The target was a WGR domain-containing protein from Campylobacterales, possibly a single domain of it.

Target sequence: MKTTLKRTVNGKERYYVLELIGNLFNEYLVIRTYGAYTNSKPTRVISEMYPTLIKAKEAMETILHEKQKRGYAYAQQ

Starting nanobody (both chains numbered sequentially): QVQLVETGGGLVQAGGSLRLSCAASGRTISTYGMAWFRQAPGTEREFVALIFPNGLILYADSVKGRFVISRDNDKNMAYLQMNSLKSEDTAIYYCGAGNEVDISPSGIHFPVDYWGQGTQVTVSS

Here is the predicted structure of the unmutated complex.
Amino acid sequence: MKTTLKRTVNGKERYYVLELIGNLFNEYLVIRTYGAYTNSKPTRVISEMYPTLIKAKEAMETILHEKQKRGYAYAQQ
Amino acid sequence: QVQLVETGGGLVQAGGSLRLSCAASGRTISTYGMAWFRQAPGTEREFVALIFPNGLILYADSVKGRFVISRDNDKNMAYLQMNSLKSEDTAIYYCGAGNEVDISPSGIHFPVDYWGQGTQVTVSS
């Protein structure tokens, strides 16, 4: 499950990517990746592990709402 | 708690190749970014390569195009294939695990939660 947000600041387009990855041991990662589209590398990548899918989805929803309040919008139309 | 053990170091002639292995125990590495660092005598430990759970791969400029990082989550292993070795690659190589990386003009910063003991790589001319 992967969601991309984008925002334009001073004419520069930035991205914020949220990924939900499960493994074979029922561990769930929420991976946050963000940077500028003009760069070949992200600015930061952070992974956080959650013990259940429900908790991971709740964390993603919280992050999405926070980012949208700060001017991010979905990149896919 | 994760324990990391590096193997595969040794003596190799310039232009040669080595493959380093990092065996993990205690927990699966599938939830961690896995990295290689190196330290030559009289220098600070420096970043070499990183592979993150989402498939992001980063290299230090000095090794780009020569070194290949990989992982095998099923075997709980990370690897560093080192090709076209130079005398400047001589160092103790360390495996590390963590969950956050910052990439800036000043460099790559990867805080390491668990370190291995290191394995010596010596490149002779």

All structures and binding effects here are model predictions, and experiments might show otherwise.

With lysine in place of the binder's Arg27 and threonine in place of its Asn54, predicted binding was severely impaired. In the starting design, Arg27 in CDR1 only grazed target Met49, whereas Asn54 in CDR2 hydrogen-bonded to target Glu19 and lay against target Ile31. The mutant could not be placed reliably on the target. A shorter, branched threonine may not have reached the glutamate, although the two mutations were not separated. The starting design remained the reference.

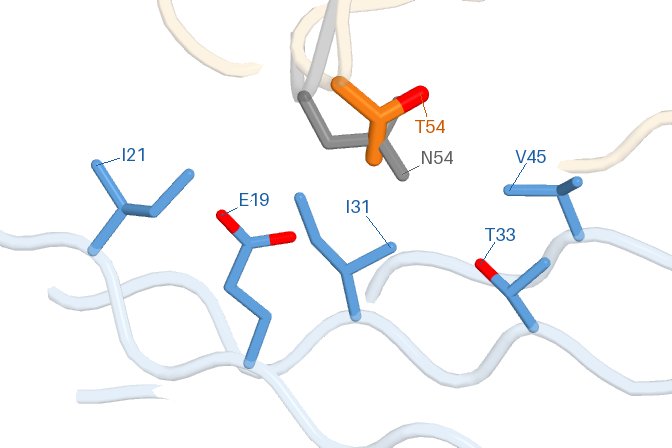
Threonine in place of Asn54 near target Glu19, Ile31 and Val45, with the old side chain gray, the new one orange and target residues blue. Each close-up shows one of several predicted models, with close polar atoms joined by dashes; the description keeps to bonds found in a majority of the models.

The mutant with histidine in place of Arg27 and tryptophan in place of Phe52 was predicted to bind more tightly than the reference. His27 formed a hydrogen bond with target Glu27. In CDR2, Trp52 kept the phenylalanine's packing against target Val45 and Ser47, extended it to target Ile31 and added a hydrogen bond to Ser47, while the binder's Asn99 lost one to that serine. A larger ring with a polar NH plausibly suited this mixed hydrophobic and polar surface, but either mutation could have supplied the gain. Both were carried forward.

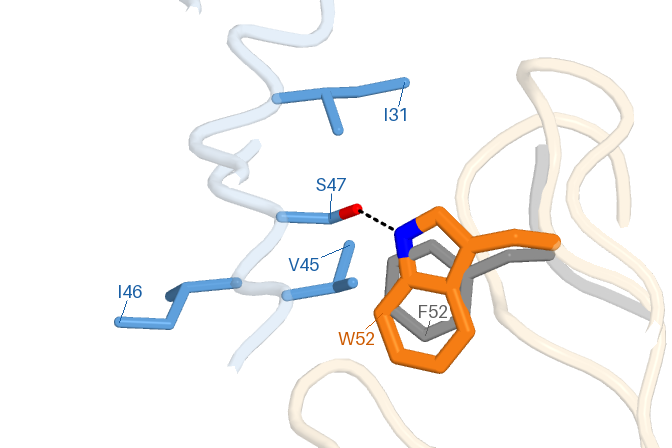
Tryptophan in place of Phe52, beside target Ile31, Val45, Ile46 and Ser47.

Valine in place of Thr31 was computed to stabilize binding. The CDR1 threonine had rested on target Leu29 and Met49, while valine made only light contact with these and with target Asn23, Glu27 and Ser47. The contacts did not explain the gain, though replacing a hydroxyl with a methyl group may have suited the nonpolar leucine and methionine. This mutant became the reference.

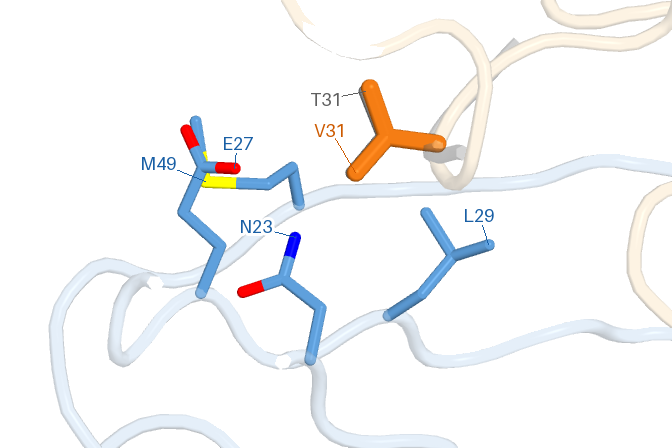
Valine in place of Thr31, with target Asn23, Glu27, Leu29 and Met49.

Introducing glutamate in place of Val31 and tryptophan in place of Val101 greatly hurt predicted binding. Val101 in CDR3 had paired backbone to backbone with target Val45 and packed against it, and the mutant had no dependable binding pose. Tryptophan may have been too bulky for this strand pairing, or the new glutamate may have been repelled by target Glu27. Neither was kept.

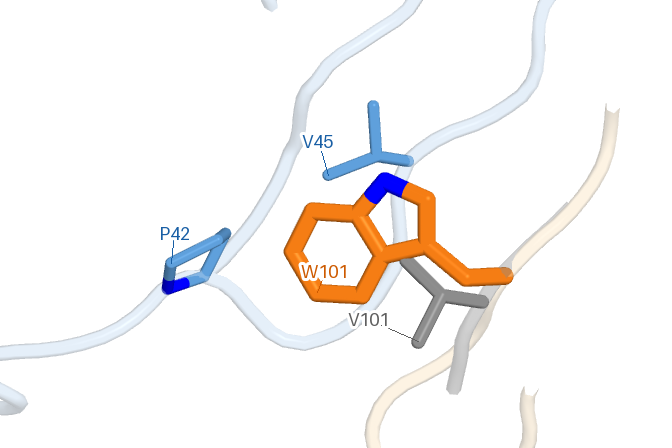
Tryptophan in place of Val101, laid onto the earlier design's pose near target Pro42 and Val45.

With valine in place of Ile108, the modelled binder held the target about as strongly as before. Neither side chain at this CDR3 position made steady contact with the target, consistent with a small change away from the interface. The binder's Leu56 gained packing against target Pro42 without evident benefit, and the reference was unchanged.

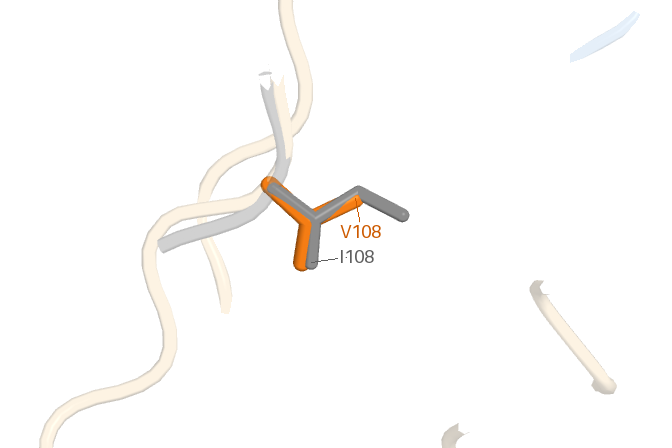
Valine in place of Ile108, with no target residue close enough to be drawn.

With glutamine in place of Asn99 and aspartate in place of Val101, the binder was expected to bind far less tightly. These CDR3 residues had formed backbone hydrogen bonds with target Ser47 and Val45, respectively, and no convincing complex emerged for the mutant. Aspartate would have put a charge against the hydrophobic Val45, a plausible cost, although the longer glutamine could also have disturbed the pairing. Both were dropped.

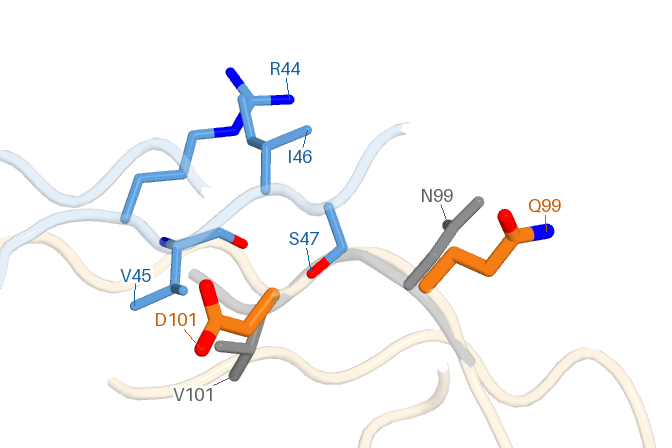
Glutamine in place of Asn99 and aspartate in place of Val101, laid onto the earlier design's pose along target Arg44 to Ser47.

Predicted binding was roughly preserved with threonine in place of Val31 and valine in place of Glu100. The restored threonine packed against target Leu29. In CDR3, Val100 kept the glutamate's packing on target Arg44 and Ile46 but gave up its salt bridge to Arg44. The binder's Asp102 and Ile103 also lost packing against target Arg44 and Thr43, respectively. Since valine had earlier outperformed threonine at position 31, opposing effects may have cancelled. The reference was retained.

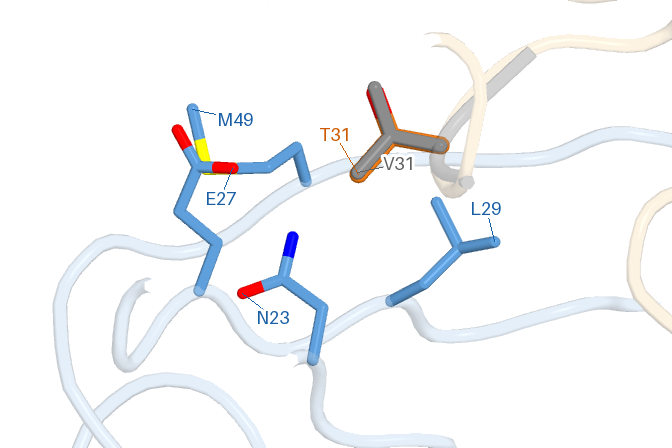
Threonine in place of Val31, with target Asn23, Glu27, Leu29 and Met49.

The mutant with leucine in place of Met34 and valine in place of Glu100 was modelled as a tighter binder than the reference. Position 34 in CDR1 had no steady target contact with either residue. Val100 again packed on target Arg44 and Ile46 without the salt bridge, and the binder's Ile103 again lost its packing on target Thr43. Valine favors strand conformations and may have suited both the backbone pairing and Ile46, but an indirect contribution from Leu34 could not be excluded. Both mutations entered the reference.

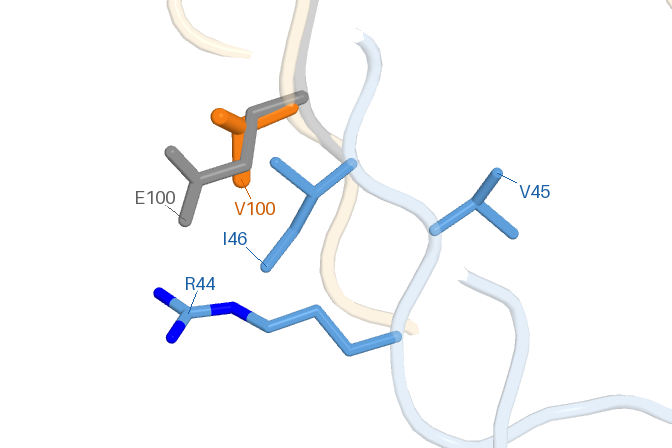
Valine in place of Glu100, beside target Arg44, Val45 and Ile46.

Phenylalanine in place of Val101, together with asparagine in place of Ile103, was predicted to be strongly destabilizing for binding. The backbone hydrogen bonds from these CDR3 positions to target Val45 and Thr43 survived, and Phe101 still packed on Val45. However, Asn103 retained only target Lys41 of the isoleucine's packing partners, losing Pro42, and the binder's Val100 no longer packed on target Arg44. Backbone pairing alone thus appeared insufficient without well-fitting nonpolar side chains. Neither mutation was adopted.

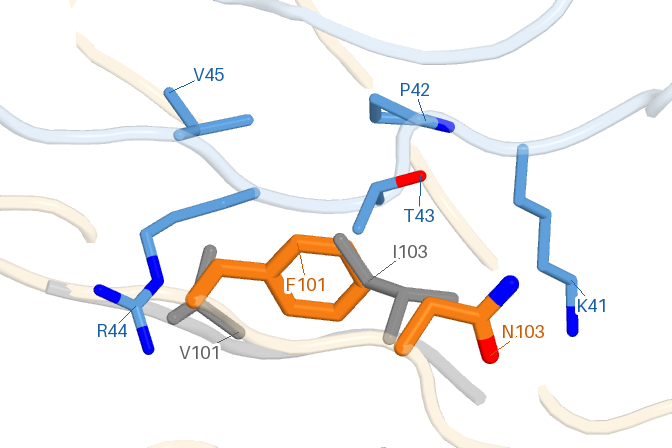
Phenylalanine in place of Val101 and asparagine in place of Ile103, along target Lys41 to Val45.

Placing lysine in place of Leu58 and arginine in place of Asp102 badly hurt computed binding. Leu58 in CDR2 had packed against target Lys41, and Asp102 in CDR3 had formed a salt bridge with target Arg44. The mutant's position on the target was uncertain. Each mutation would have set a positive charge beside another, so repulsion at either site was a reasonable explanation. The reference stood.

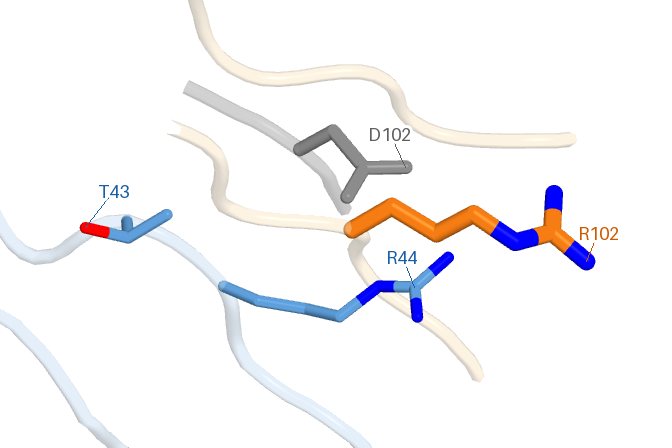
Arginine in place of Asp102, laid onto the earlier design's pose near target Thr43 and Arg44.

Following the introduction of leucine in place of Ser30, the binder was predicted to bind more weakly. The CDR1 serine had hydrogen-bonded to target Asn23, whereas leucine packed against Asn23 and target Met49. The added nonpolar contact apparently did not compensate for the lost hydrogen bond, and serine was kept.

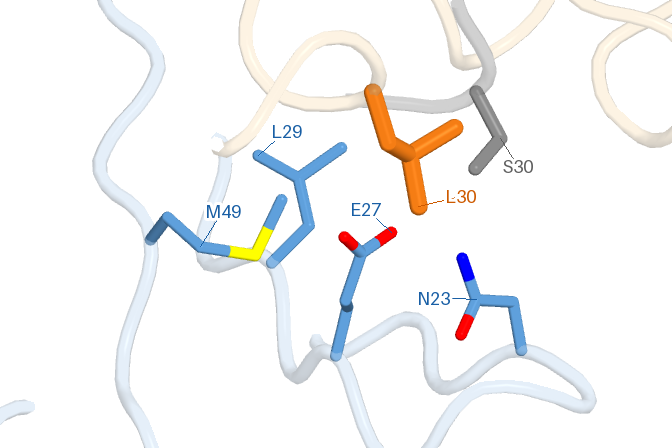
Leucine in place of Ser30, with target Asn23, Glu27, Leu29 and Met49.

With serine in place of Leu56, the binder was expected to bind much less tightly. The CDR2 leucine had only brushed target Pro42 and Val45, and serine made no steady contact. Elsewhere, the binder's His27 lost its hydrogen bond to target Glu27, while its Val31 and Trp52 gained packing on target Leu29 and Ile46, respectively. The local contacts hardly accounted for so large a loss, but leucine may have shielded this hydrophobic patch or helped position the loop. Leu56 was retained.

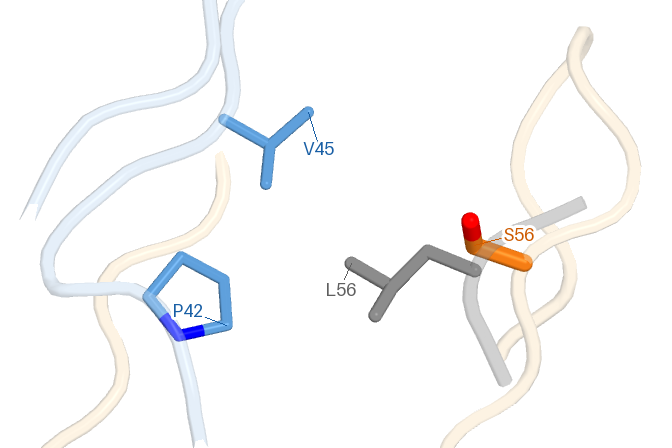
Serine in place of Leu56, near target Pro42 and Val45.

Modelled binding was severely impaired with methionine in place of Thr28 and isoleucine in place of Asp102. Thr28 in CDR1 had rested against Phe25 in a target loop, and Asp102 had paired with target Arg44. No reliable pose was obtained. Isoleucine could not have maintained the salt bridge, which may have mattered, although the longer methionine could also have fitted poorly. Both were discarded.

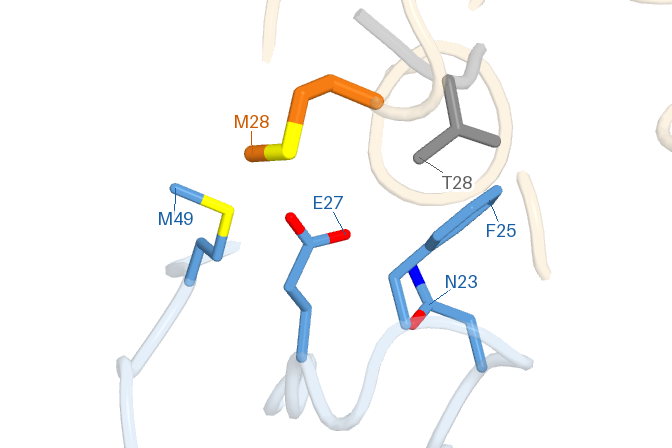
Methionine in place of Thr28, with target Asn23, Phe25, Glu27 and Met49.

The mutant with glutamine in place of Asn54 and proline in place of Ile103 was predicted to be a far looser binder than the reference. It had no well-defined placement on the target. Proline lacks a backbone NH and fits strands poorly, so it may have broken the pairing of position 103 with target Thr43. Glutamine, meanwhile, may have been too long to reproduce the asparagine's fit against target Glu19 and Ile31. Neither was carried forward.

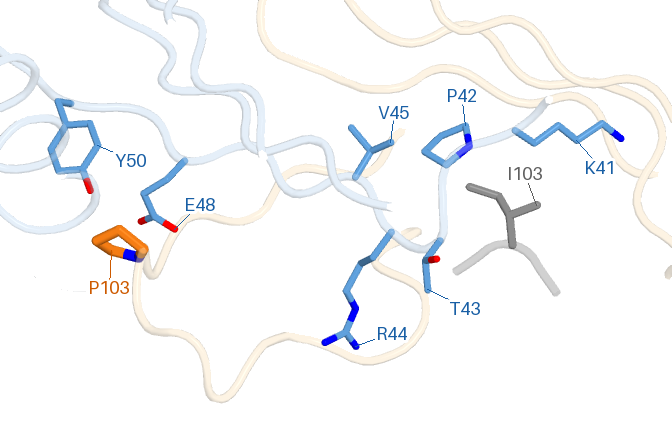
Proline in place of Ile103, laid onto the earlier design's pose near target Lys41, Pro42, Thr43 and Arg44.

Serine in place of Val31, combined with tyrosine in place of Asp102, was computed to destabilize binding greatly. In the current reference, Val31 packed on target Met49 and Asp102 formed its salt bridge with target Arg44. The mutant yielded no trustworthy complex. Serine offered less nonpolar surface and tyrosine no negative charge, so either loss could have been responsible. The reference did not change.

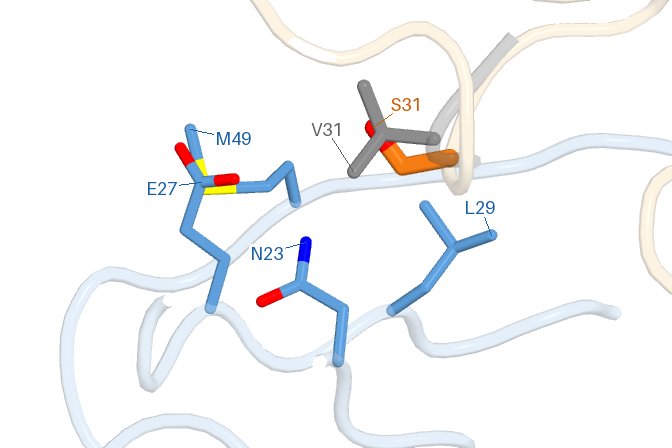
Serine in place of Val31, laid onto the earlier design's pose near target Asn23, Glu27, Leu29 and Met49.

The change to arginine in place of Asn54 and isoleucine in place of Asn99 sharply reduced predicted binding. Asn54 had hydrogen-bonded to target Glu19, and Asn99 had both packed on target Ser47 and paired with its backbone. The binding mode was left unresolved. Although arginine complements glutamate in charge, it may have been too large here, or the branched isoleucine may have fitted poorly beside Ser47. Both asparagines were kept.

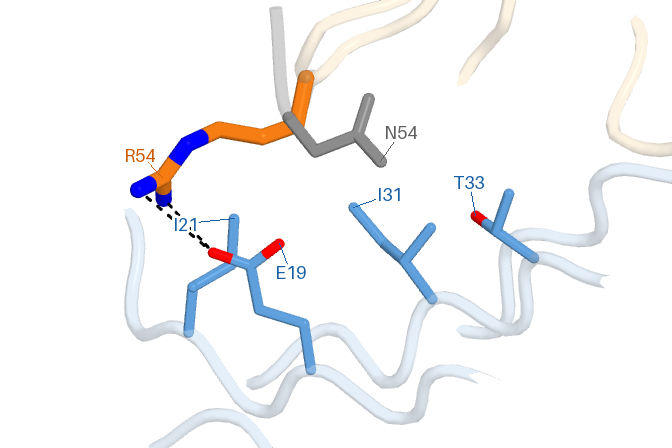
Arginine in place of Asn54, with target Glu19, Ile21, Ile31 and Thr33.

With aspartate in place of Val31, the modelled binder held the target more weakly. Aspartate gave up the valine's packing on target Met49 and hydrogen-bonded to target Asn23, while the binder's Ser30 lost its own bond to that residue. It also brought a negative charge close to target Glu27. One hydrogen bond thus seemed merely to have replaced another, at the cost of repulsion and lost packing, and valine was retained.

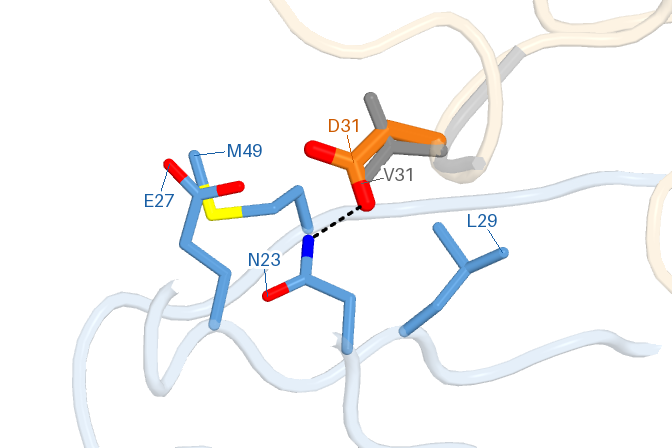
Aspartate in place of Val31, with target Asn23, Glu27, Leu29 and Met49.

The best design overall carried histidine in place of Arg27, valine in place of Thr31, leucine in place of Met34, tryptophan in place of Phe52 and valine in place of Glu100. It was predicted to bind far better than the starting nanobody, with a confidently modelled interface.

Final sequence: QVQLVETGGGLVQAGGSLRLSCAASGHTISVYGLAWFRQAPGTEREFVALIWPNGLILYADSVKGRFVISRDNDKNMAYLQMNSLKSEDTAIYYCGAGNVVDISPSGIHFPVDYWGQGTQVTVSS

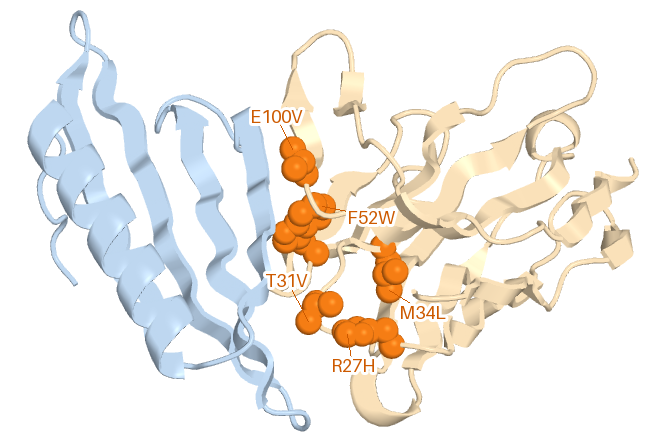
The whole final complex, with the target pale blue, the binder pale orange and side chains differing from the start as orange spheres.

Taken together, the predictions favored a CDR3 paired with the target strand from Thr43 to Ser47 through the backbones of binder Asn99, Val101 and Ile103. Branched nonpolar side chains suited positions 100, 101 and 103, against target Ile46, Val45 and Pro42, respectively. The salt bridge from position 100 to target Arg44 was dispensable, whereas every mutant lacking Asp102 fared far worse, though always with a second mutation present.

In CDR2, the predictions favored tryptophan at 52 over target Ile31, Val45 and Ser47, asparagine at 54 beside target Glu19, and leucine at 56. In CDR1, they favored serine at 30 for target Asn23 and a small nonpolar residue at 31 for target Met49. Histidine at 27, bonded to target Glu27, was supported only jointly with Trp52. The clearest things to avoid were leucine at 30, aspartate at 31 and serine at 56. Double mutants also argued, less directly, against positive charge facing target Lys41 or Arg44, bulky or charged residues at 101, and asparagine or proline at 103.